Target, the sulfurtransferase complex subunit TusB from Nitrincola: MTTLHTLNQAPSNVNLMQSCVGSLQPDDTLLLIEDGVYWLLNTHRAKLPAALKIKALRLDAQARGLTPLVSEVDLIEMDEFINLSVLHNKIVSWF

Starting minibinder, 81 residues: MKKFKTLKEAIEYLEKERGVDFGKLDSELVEAIDKAFKKFPIIDAYPDEENNHIVFVIESKDGSREVKIVFDKDGNFLYIS

Predicted complex (target, then binder):
């Protein structure tokens, strides 16, 4: 049983991210959407476990001007978002 | 159960059969979504009039659940559930 977690709140909501990270299981995926993409900025990412596998929706990062500041391998397109949604057993939204 | 092979087919169905005036989607967004729908055919498309949303439905890989991709009527992506 694996879960796709989406999180849409900026680092100002530390408690939401802490709850999300605390609920992650092996093989779960964390996808940052909307303002959640700000967590990938170096200063914010450093507050999260280094081994944590985090992705962000390119559409949201681009809309916020973050694309040049984030690693390309962390950004996914809508097709991969849909693929992840189909492959995981459930989806949980953190908002 | 309806089946569509492309986003364009589903949009045409919504416009012609359900009277949906779907807003212009960004071309990069359309291309990205079409890549996914080539792998996972759309099994339903309908307006959610209570929320003023447009819903596309695909099946999970094992067929055990439906995955809903939701847009507003202006064509902005909202969420997947």
């Amino acid at each position: 049983m694996t879960t796709l977690h989406t999180l849409n709140q900026a680092p100002s909501n530390v408690n939401l991210m802490q709850s999300c990270v605390g609920s992650l299981q092996p093989d779960d995926t964390l996808l940052l959407i909307e303002d959640g993409v700000y967590w990938l900025l170096n200063t914010h990412r450093a507050k999260l476990p280094a081994a944590l596998k985090i992705k962000a929706l390119r559409l949201d990062a681009q809309a916020r001007g973050l694309t040049p500041l984030v690693s390309e391998v962390d950004l996914i397109e809508m097709d991969e978002f849909i693929n992840l949604s189909v492959l995981h057993n459930k989806i949980v939204s953190w908002f | 159960m309806k089946k569509f092979k492309t986003l364009k087919e589903a949009i045409e169905y919504l416009e012609k059969e359900r009277g949906v005036d779907f807003g212009k989607l960004d071309s990069e967004l359309v291309e990205a979504i079409d890549k996914a729908f080539k792998k996972f055919p759309i099994i339903d498309a309908y307006p959610d009039e209570e929320n003023n949303h447009i819903v596309f439905v695909i099946e999970s890989k094992d067929g055990s659940r439906e995955v809903k991709i939701v847009f507003d009527k202006d064509g902005n992506f909202l969420y997947i559930s």

The site on TusB was a helical stretch from Met78 to Leu87, followed by a loop (His88, Asn89) and the start of a strand. The helix offered the binder nonpolar side chains at Met78, Phe81, Ile82 and Val86, with Asp79, Asn83 and Ser85 among them. The starting binder met it with its second helix, three strands and several loops. All structures and binding changes described here are computed predictions, not experimental observations.

## Mutant 1: K35R and F77S

This pair ranked worse than the starting design. The binder's Lys35 had rested against target Asp79, and its loop residue Phe77 against Met78 and Phe81. Arginine kept the positive charge, whereas serine removed an aromatic ring from a nonpolar patch. That loss is a plausible cause, but the mutant could not be placed reliably on the target, so its contacts are unknown.

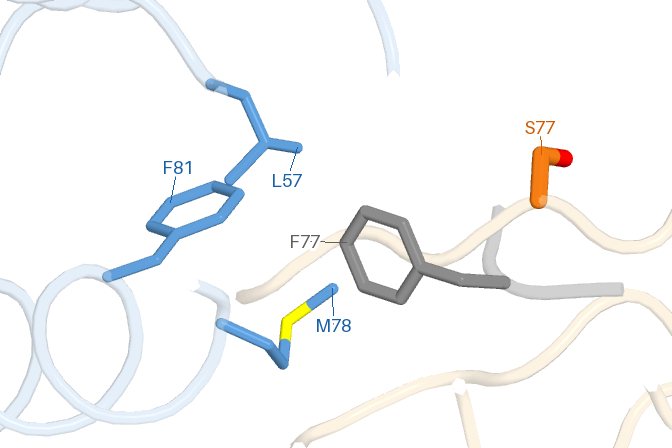
F77S near target Leu57, Met78 and Phe81, with the mutant laid onto the earlier pose (old side chain gray, new one orange, target residues blue). These views use one predicted model apiece and draw its polar contacts as dashes; the text goes by what most predictions agree on, which may be fewer bonds.

## Mutant 2: I33K and K35E

With these two helix substitutions, the binder underperformed the start in silico, and its position was uncertain. Binder Ile33 had lain against target Met78 and Ile82, a greasy setting for a lysine. Glutamate at position 35 would also put a negative charge near target Asp79. Either change could have been costly.

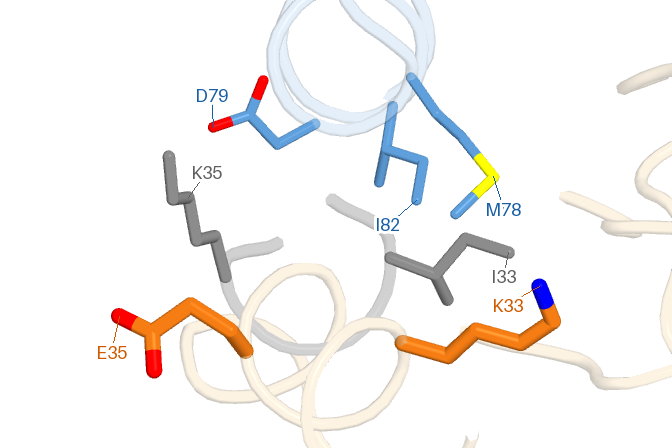
I33K and K35E beside target Met78, Asp79 and Ile82.

## Mutant 3: K35H and I80A

The model predicted weaker binding than for the start. Ile80, on the binder's fourth strand, had contacted target Phe81 and Ile82, which alanine would struggle to reach. Histidine at 35 gave up most of the positive charge beside target Asp79. No dependable complex emerged to test either explanation.

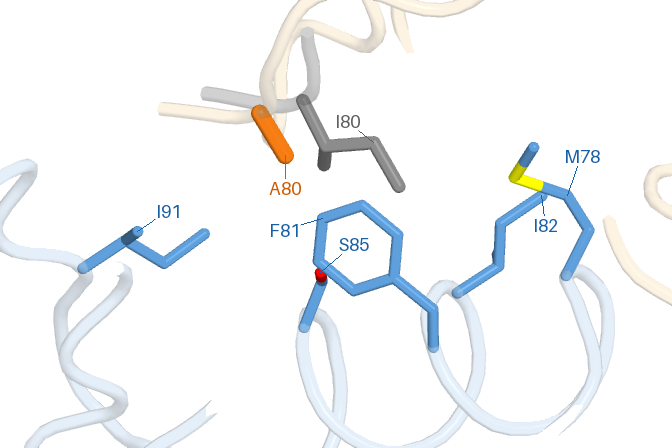
I80A with target Met78, Phe81, Ile82, Ser85 and Ile91.

## Mutant 4: F40L and I80M

This mutant ranked far worse than the start, although both positions stayed hydrophobic. The binder's loop residue Phe40 had covered target Asn83 and Val86, and leucine offered a smaller surface. At binder position 80, flexible methionine replaced a β-branched residue well suited to a strand. Shape may have mattered, though the binding mode was unresolved.

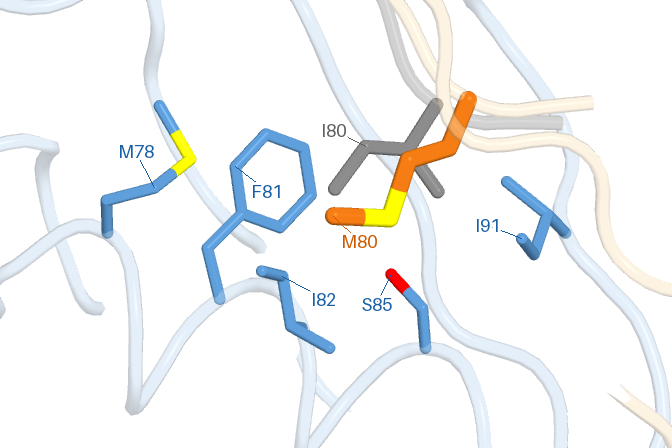
I80M shown against target Met78, Phe81, Ile82, Ser85 and Ile91.

## Mutant 5: V67L and I80F

Enlarging these two strand residues was predicted to weaken binding greatly relative to the start. Binder Val67 had sat against target Ser85 and Val86, and Ile80 against Phe81 and Ile82. Extra bulk may have crowded the target helix, an inference made without a trustworthy structure of the mutant complex.

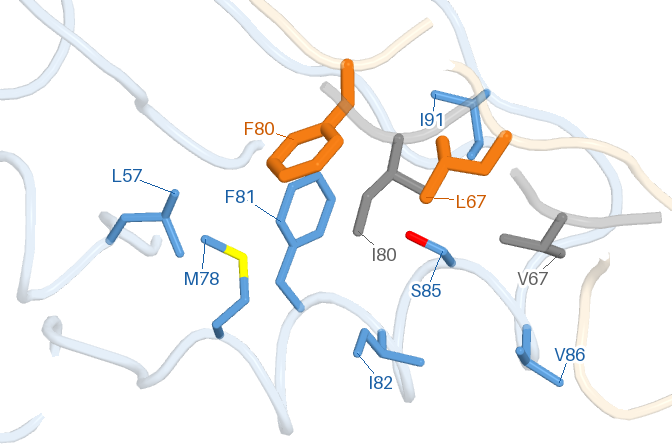
I80F and V67L among target Leu57, Met78, Phe81, Ile82, Ser85, Val86 and Ile91.

## Mutant 6: F37N and I80A

The combination underperformed the start by a wide margin in silico, with no clear placement on TusB. Binder Phe37 had only grazed target Ile82, but a polar asparagine there might have disturbed the packing of the binder's own helix. Alanine at 80 again removed most of the side chain facing target Phe81 and Ile82.

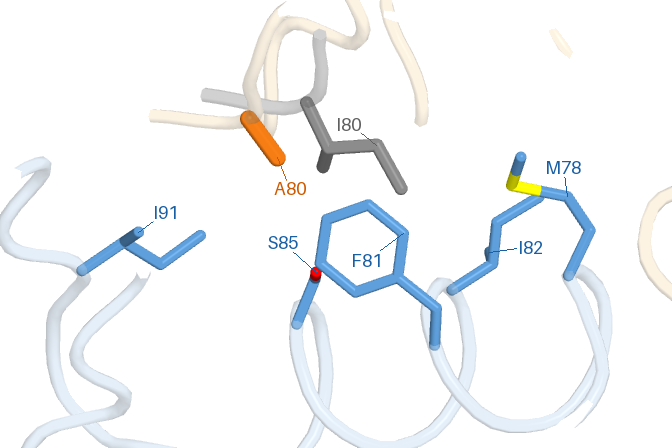
I80A and the surrounding target residues Met78, Phe81, Ile82, Ser85 and Ile91.

## Mutant 7: F40Q and I80R

These polar replacements ranked far worse than the start. Glutamine took the place of the binder's ring over target Asn83 and Val86, while arginine brought a charge to the position facing Phe81 and Ile82. Burying a charge among nonpolar groups is usually expensive, but the predicted complex was too uncertain to show whether that happened.

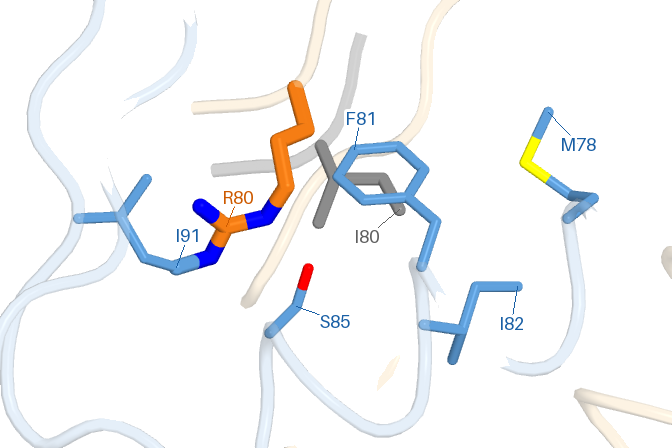
I80R alongside target Met78, Phe81, Ile82, Ser85 and Ile91.

## Mutant 8: F40M and E59T

Predicted binding fell far below that of the start. Methionine replaced binder Phe40 beside target Asn83 and Val86, and threonine replaced Glu59, a strand residue that had scarcely reached Val86. The mutant found no convincing orientation, and the old contacts do not explain so large a drop.

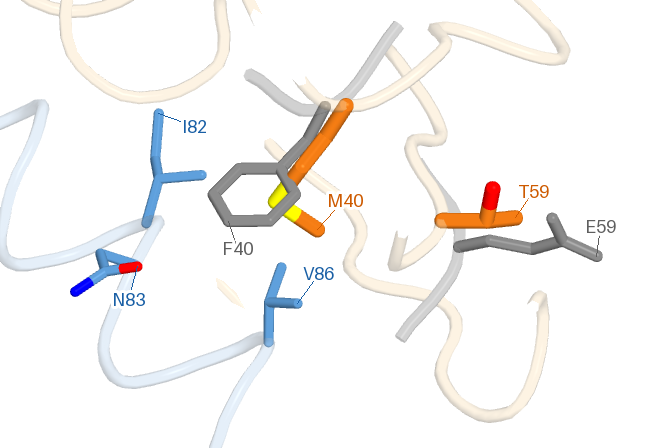
F40M and E59T near target Ile82, Asn83 and Val86, with the mutant laid onto the earlier pose.

## Mutant 9: A36L and R65K

This mutant ranked worse, leaving the start as the running best. Binder Ala36 had sat close to target Asp79 and Ile82, perhaps with little room for leucine. Binder Arg65 had hydrogen-bonded to the backbone of target Ser85, His88 and Asn89. Lysine kept the charge but lacked the broad guanidinium group that can bridge several carbonyls. The new contacts could not be determined.

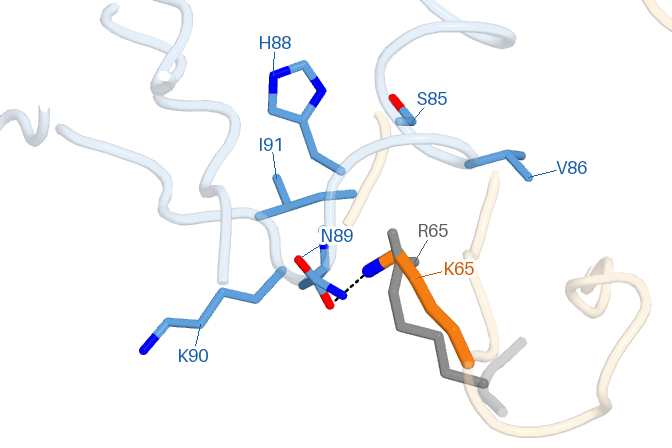
R65K with target Ser85, Val86, His88, Asn89, Lys90 and Ile91.

## Mutant 10: A32S and I69V

The pair strongly outperformed the start in silico and became the running best. Binder Ala32 had only brushed target Met78 and Asp79, whereas Ser32 hydrogen-bonded to the backbone of both. A small hydroxyl suits the beginning of a helix, where backbone amides lack partners. Binder Val69 kept the contact that isoleucine had made with target Ile82.

Elsewhere, binder Phe37 settled against Ile82 and Lys39 gained a hydrogen bond to target Asn83, which Phe40 no longer touched. The serine bonds are an attractive explanation, but the smaller valine may also have improved the fit, and neither substitution was tested alone.

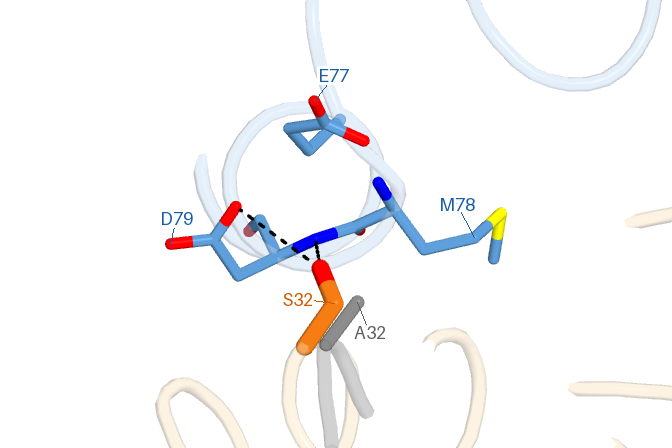
A32S beside target Glu77, Met78 and Asp79.

## Mutant 11: S32H and F40H

Introducing two histidines was predicted to weaken binding relative to mutant 10. Binder His32 leaned on target Glu77 and gave up both of serine's backbone hydrogen bonds. His40 stayed on target Val86 and bonded to Asn83, while binder Lys39 lost its bond to that residue. With one Asn83 bond traded for another, losing the serine was the likelier cost.

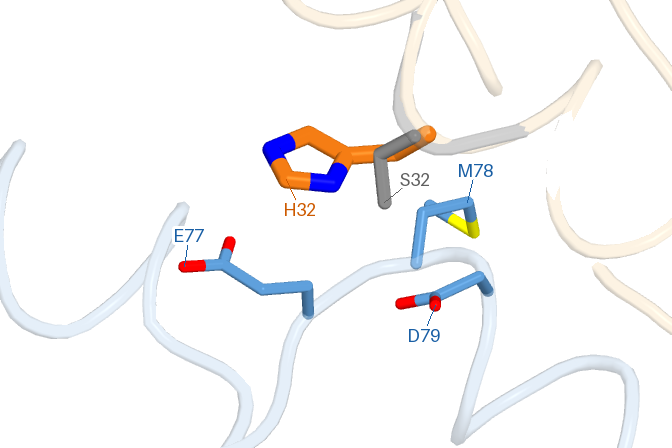
S32H next to target Glu77, Met78 and Asp79.

## Mutant 12: K61F and R65V

These loop substitutions ranked far worse than the running best. Binder Lys61 had made a backbone-to-backbone hydrogen bond with target Val86 and touched Leu87, but Phe61 kept no lasting contact. Val65 touched Val86 and could not replace arginine's bonds to the backbone of Ser85, His88 and Asn89. The binder's Lys39 bond to Asn83 also disappeared. New packing by binder Phe40 and Ile58 apparently could not compensate for losing the polar grip on the end of the target helix.

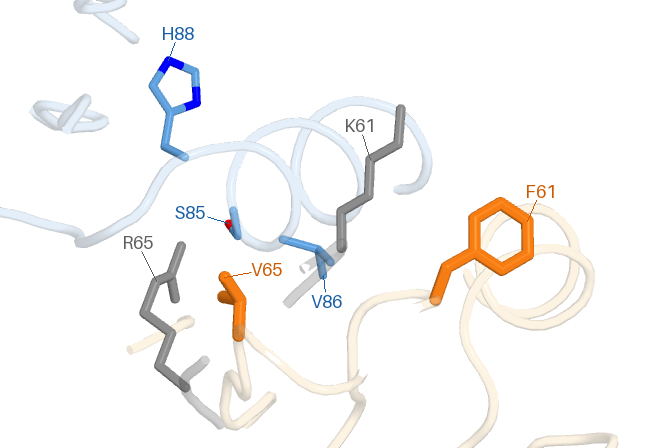
R65V and K61F near target Ser85, Val86 and His88, with the old binder laid onto the new pose.

## Mutant 13: A36P and E59L

Here the binder fell far short of the running best in silico. Its Pro36 still touched target Asp79 and Ile82, and Leu59 remained marginal to Val86. However, binder Leu29 left target Met78 and Ser32 lost both backbone bonds, although Arg65 gained a contact with Ile91. Proline cannot donate a helical backbone hydrogen bond, so it may have distorted the preceding turns of the binder's helix.

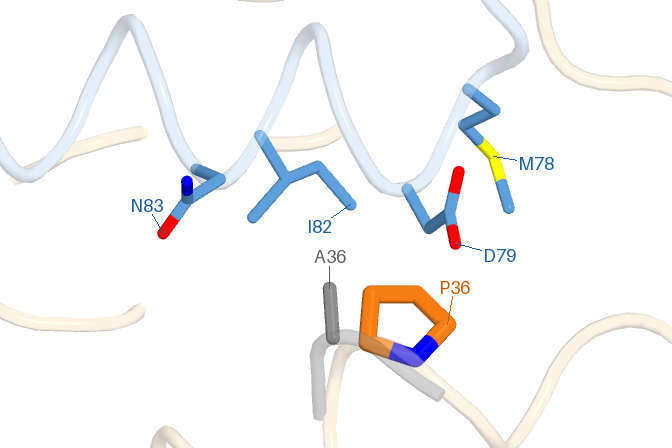
A36P facing target Met78, Asp79, Ile82 and Asn83.

## Mutant 14: F40N and E59K

This pair was predicted to strengthen binding over mutant 10 and became the running best, retaining Ser32 and Val69. Binder Asn40 touched target Val86 as phenylalanine had, and Lys59 was as peripheral as glutamate. Binder Lys35 drew away from Asp79, and Lys39 lost its bond to Asn83. The contacts do not explain the gain. Asparagine may have suited the loop, or the charge reversal may have favored a target surface bearing acidic residues.

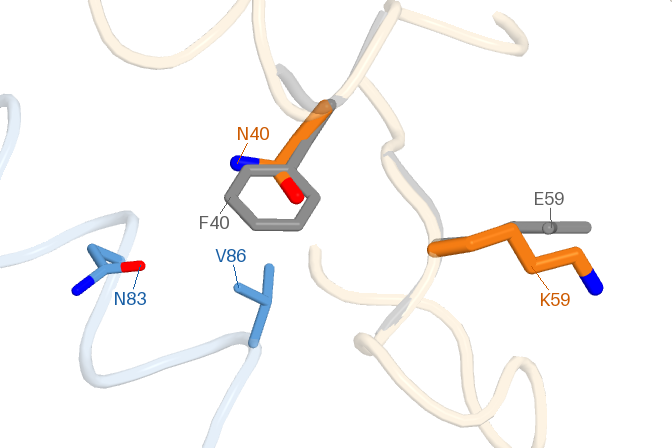
F40N and E59K with target Asn83 and Val86.

## Mutant 15: K35R and I58V

The mutant ranked worse than mutant 14. Binder Arg35 formed a salt bridge with target Asp79, which lysine had by then hardly touched. Meanwhile, shortening binder Ile58 to valine removed its packing against Val86 and left only a glancing contact with Ile82. An exposed salt bridge competes with water, so it may have been worth less than the lost nonpolar contact.

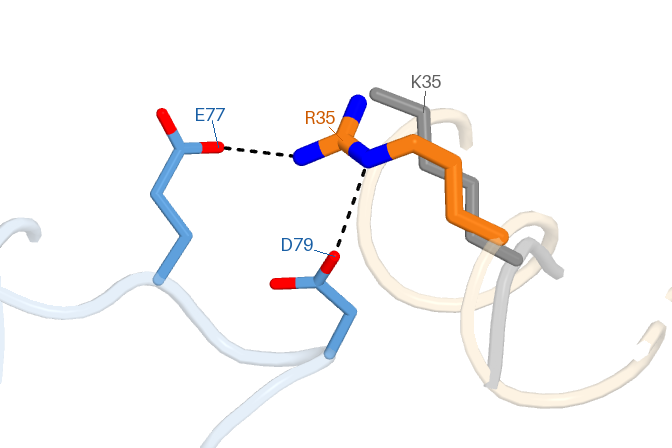
K35R near target Glu77 and Asp79.

## Mutant 16: I33L and K39A

A large loss of binding relative to the running best was predicted. Binder Leu33 still met target Met78 and Ile82, and position 39 had no persistent contact before or after. The losses lay farther away: binder Asn40 and Ile58 left target Val86, and Lys61 lost its backbone bond to it. Gains by binder Lys35 on Asp79 and Arg65 on Val86 accompanied this rearrangement. Leucine's different branching may have shifted the binder, though a role for Ala39 cannot be excluded.

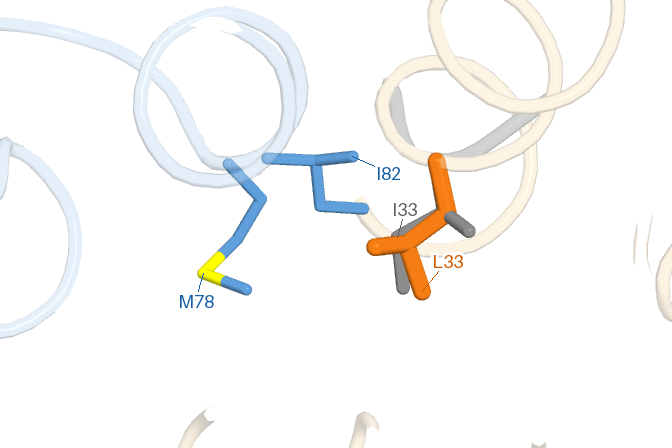
I33L against target Met78 and Ile82.

## The resulting design

Mutant 14 was the best overall. Carrying A32S, F40N, E59K and I69V, it ranked far better than the start and had a confidently predicted interface.

Final sequence: MKKFKTLKEAIEYLEKERGVDFGKLDSELVESIDKAFKKNPIIDAYPDEENNHIVFVIKSKDGSREVKVVFDKDGNFLYIS

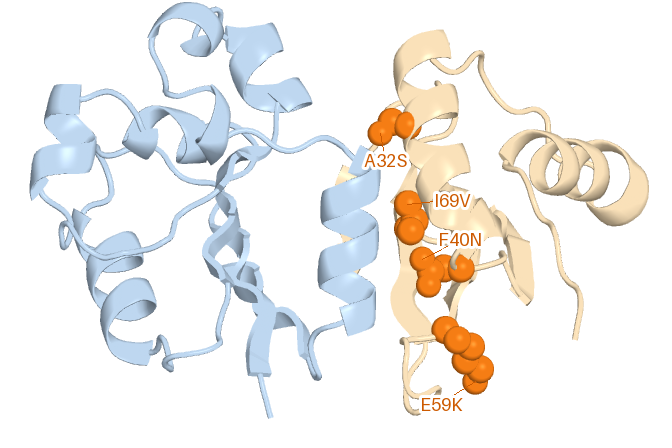
The final complex, with the target pale blue, the binder pale orange and the side chains that differ from the start as orange spheres.

The predictions favored a binder that covers the nonpolar face of the TusB helix and hydrogen-bonds to the backbone at both ends. At one end, a small hydroxyl at binder position 32 engaged target Met78 and Asp79. At the other, binder Arg65 reached Ser85, His88 and Asn89, while the backbone of Lys61 paired with Val86.

Between these anchors, binder Leu29, Ile33, Ala36, Phe37, Val69, Phe77 and Ile80 covered target Met78, Phe81 and Ile82, and Ile58 and Val67 covered Val86. The preferred designs kept β-branched side chains at binder positions 33, 58, 67, 69 and 80, and a small one at 36. Asparagine at 40 and lysine at 59 were favored together.

Because substitutions always came in pairs, the cautions for individual positions remain inferences. The predictions argued against charge in the nonpolar patch, proline in the binding helix, resizing Ile80, replacing the backbone-binding Ser32 or Arg65, and giving up packing on target Val86 for a salt bridge at the rim.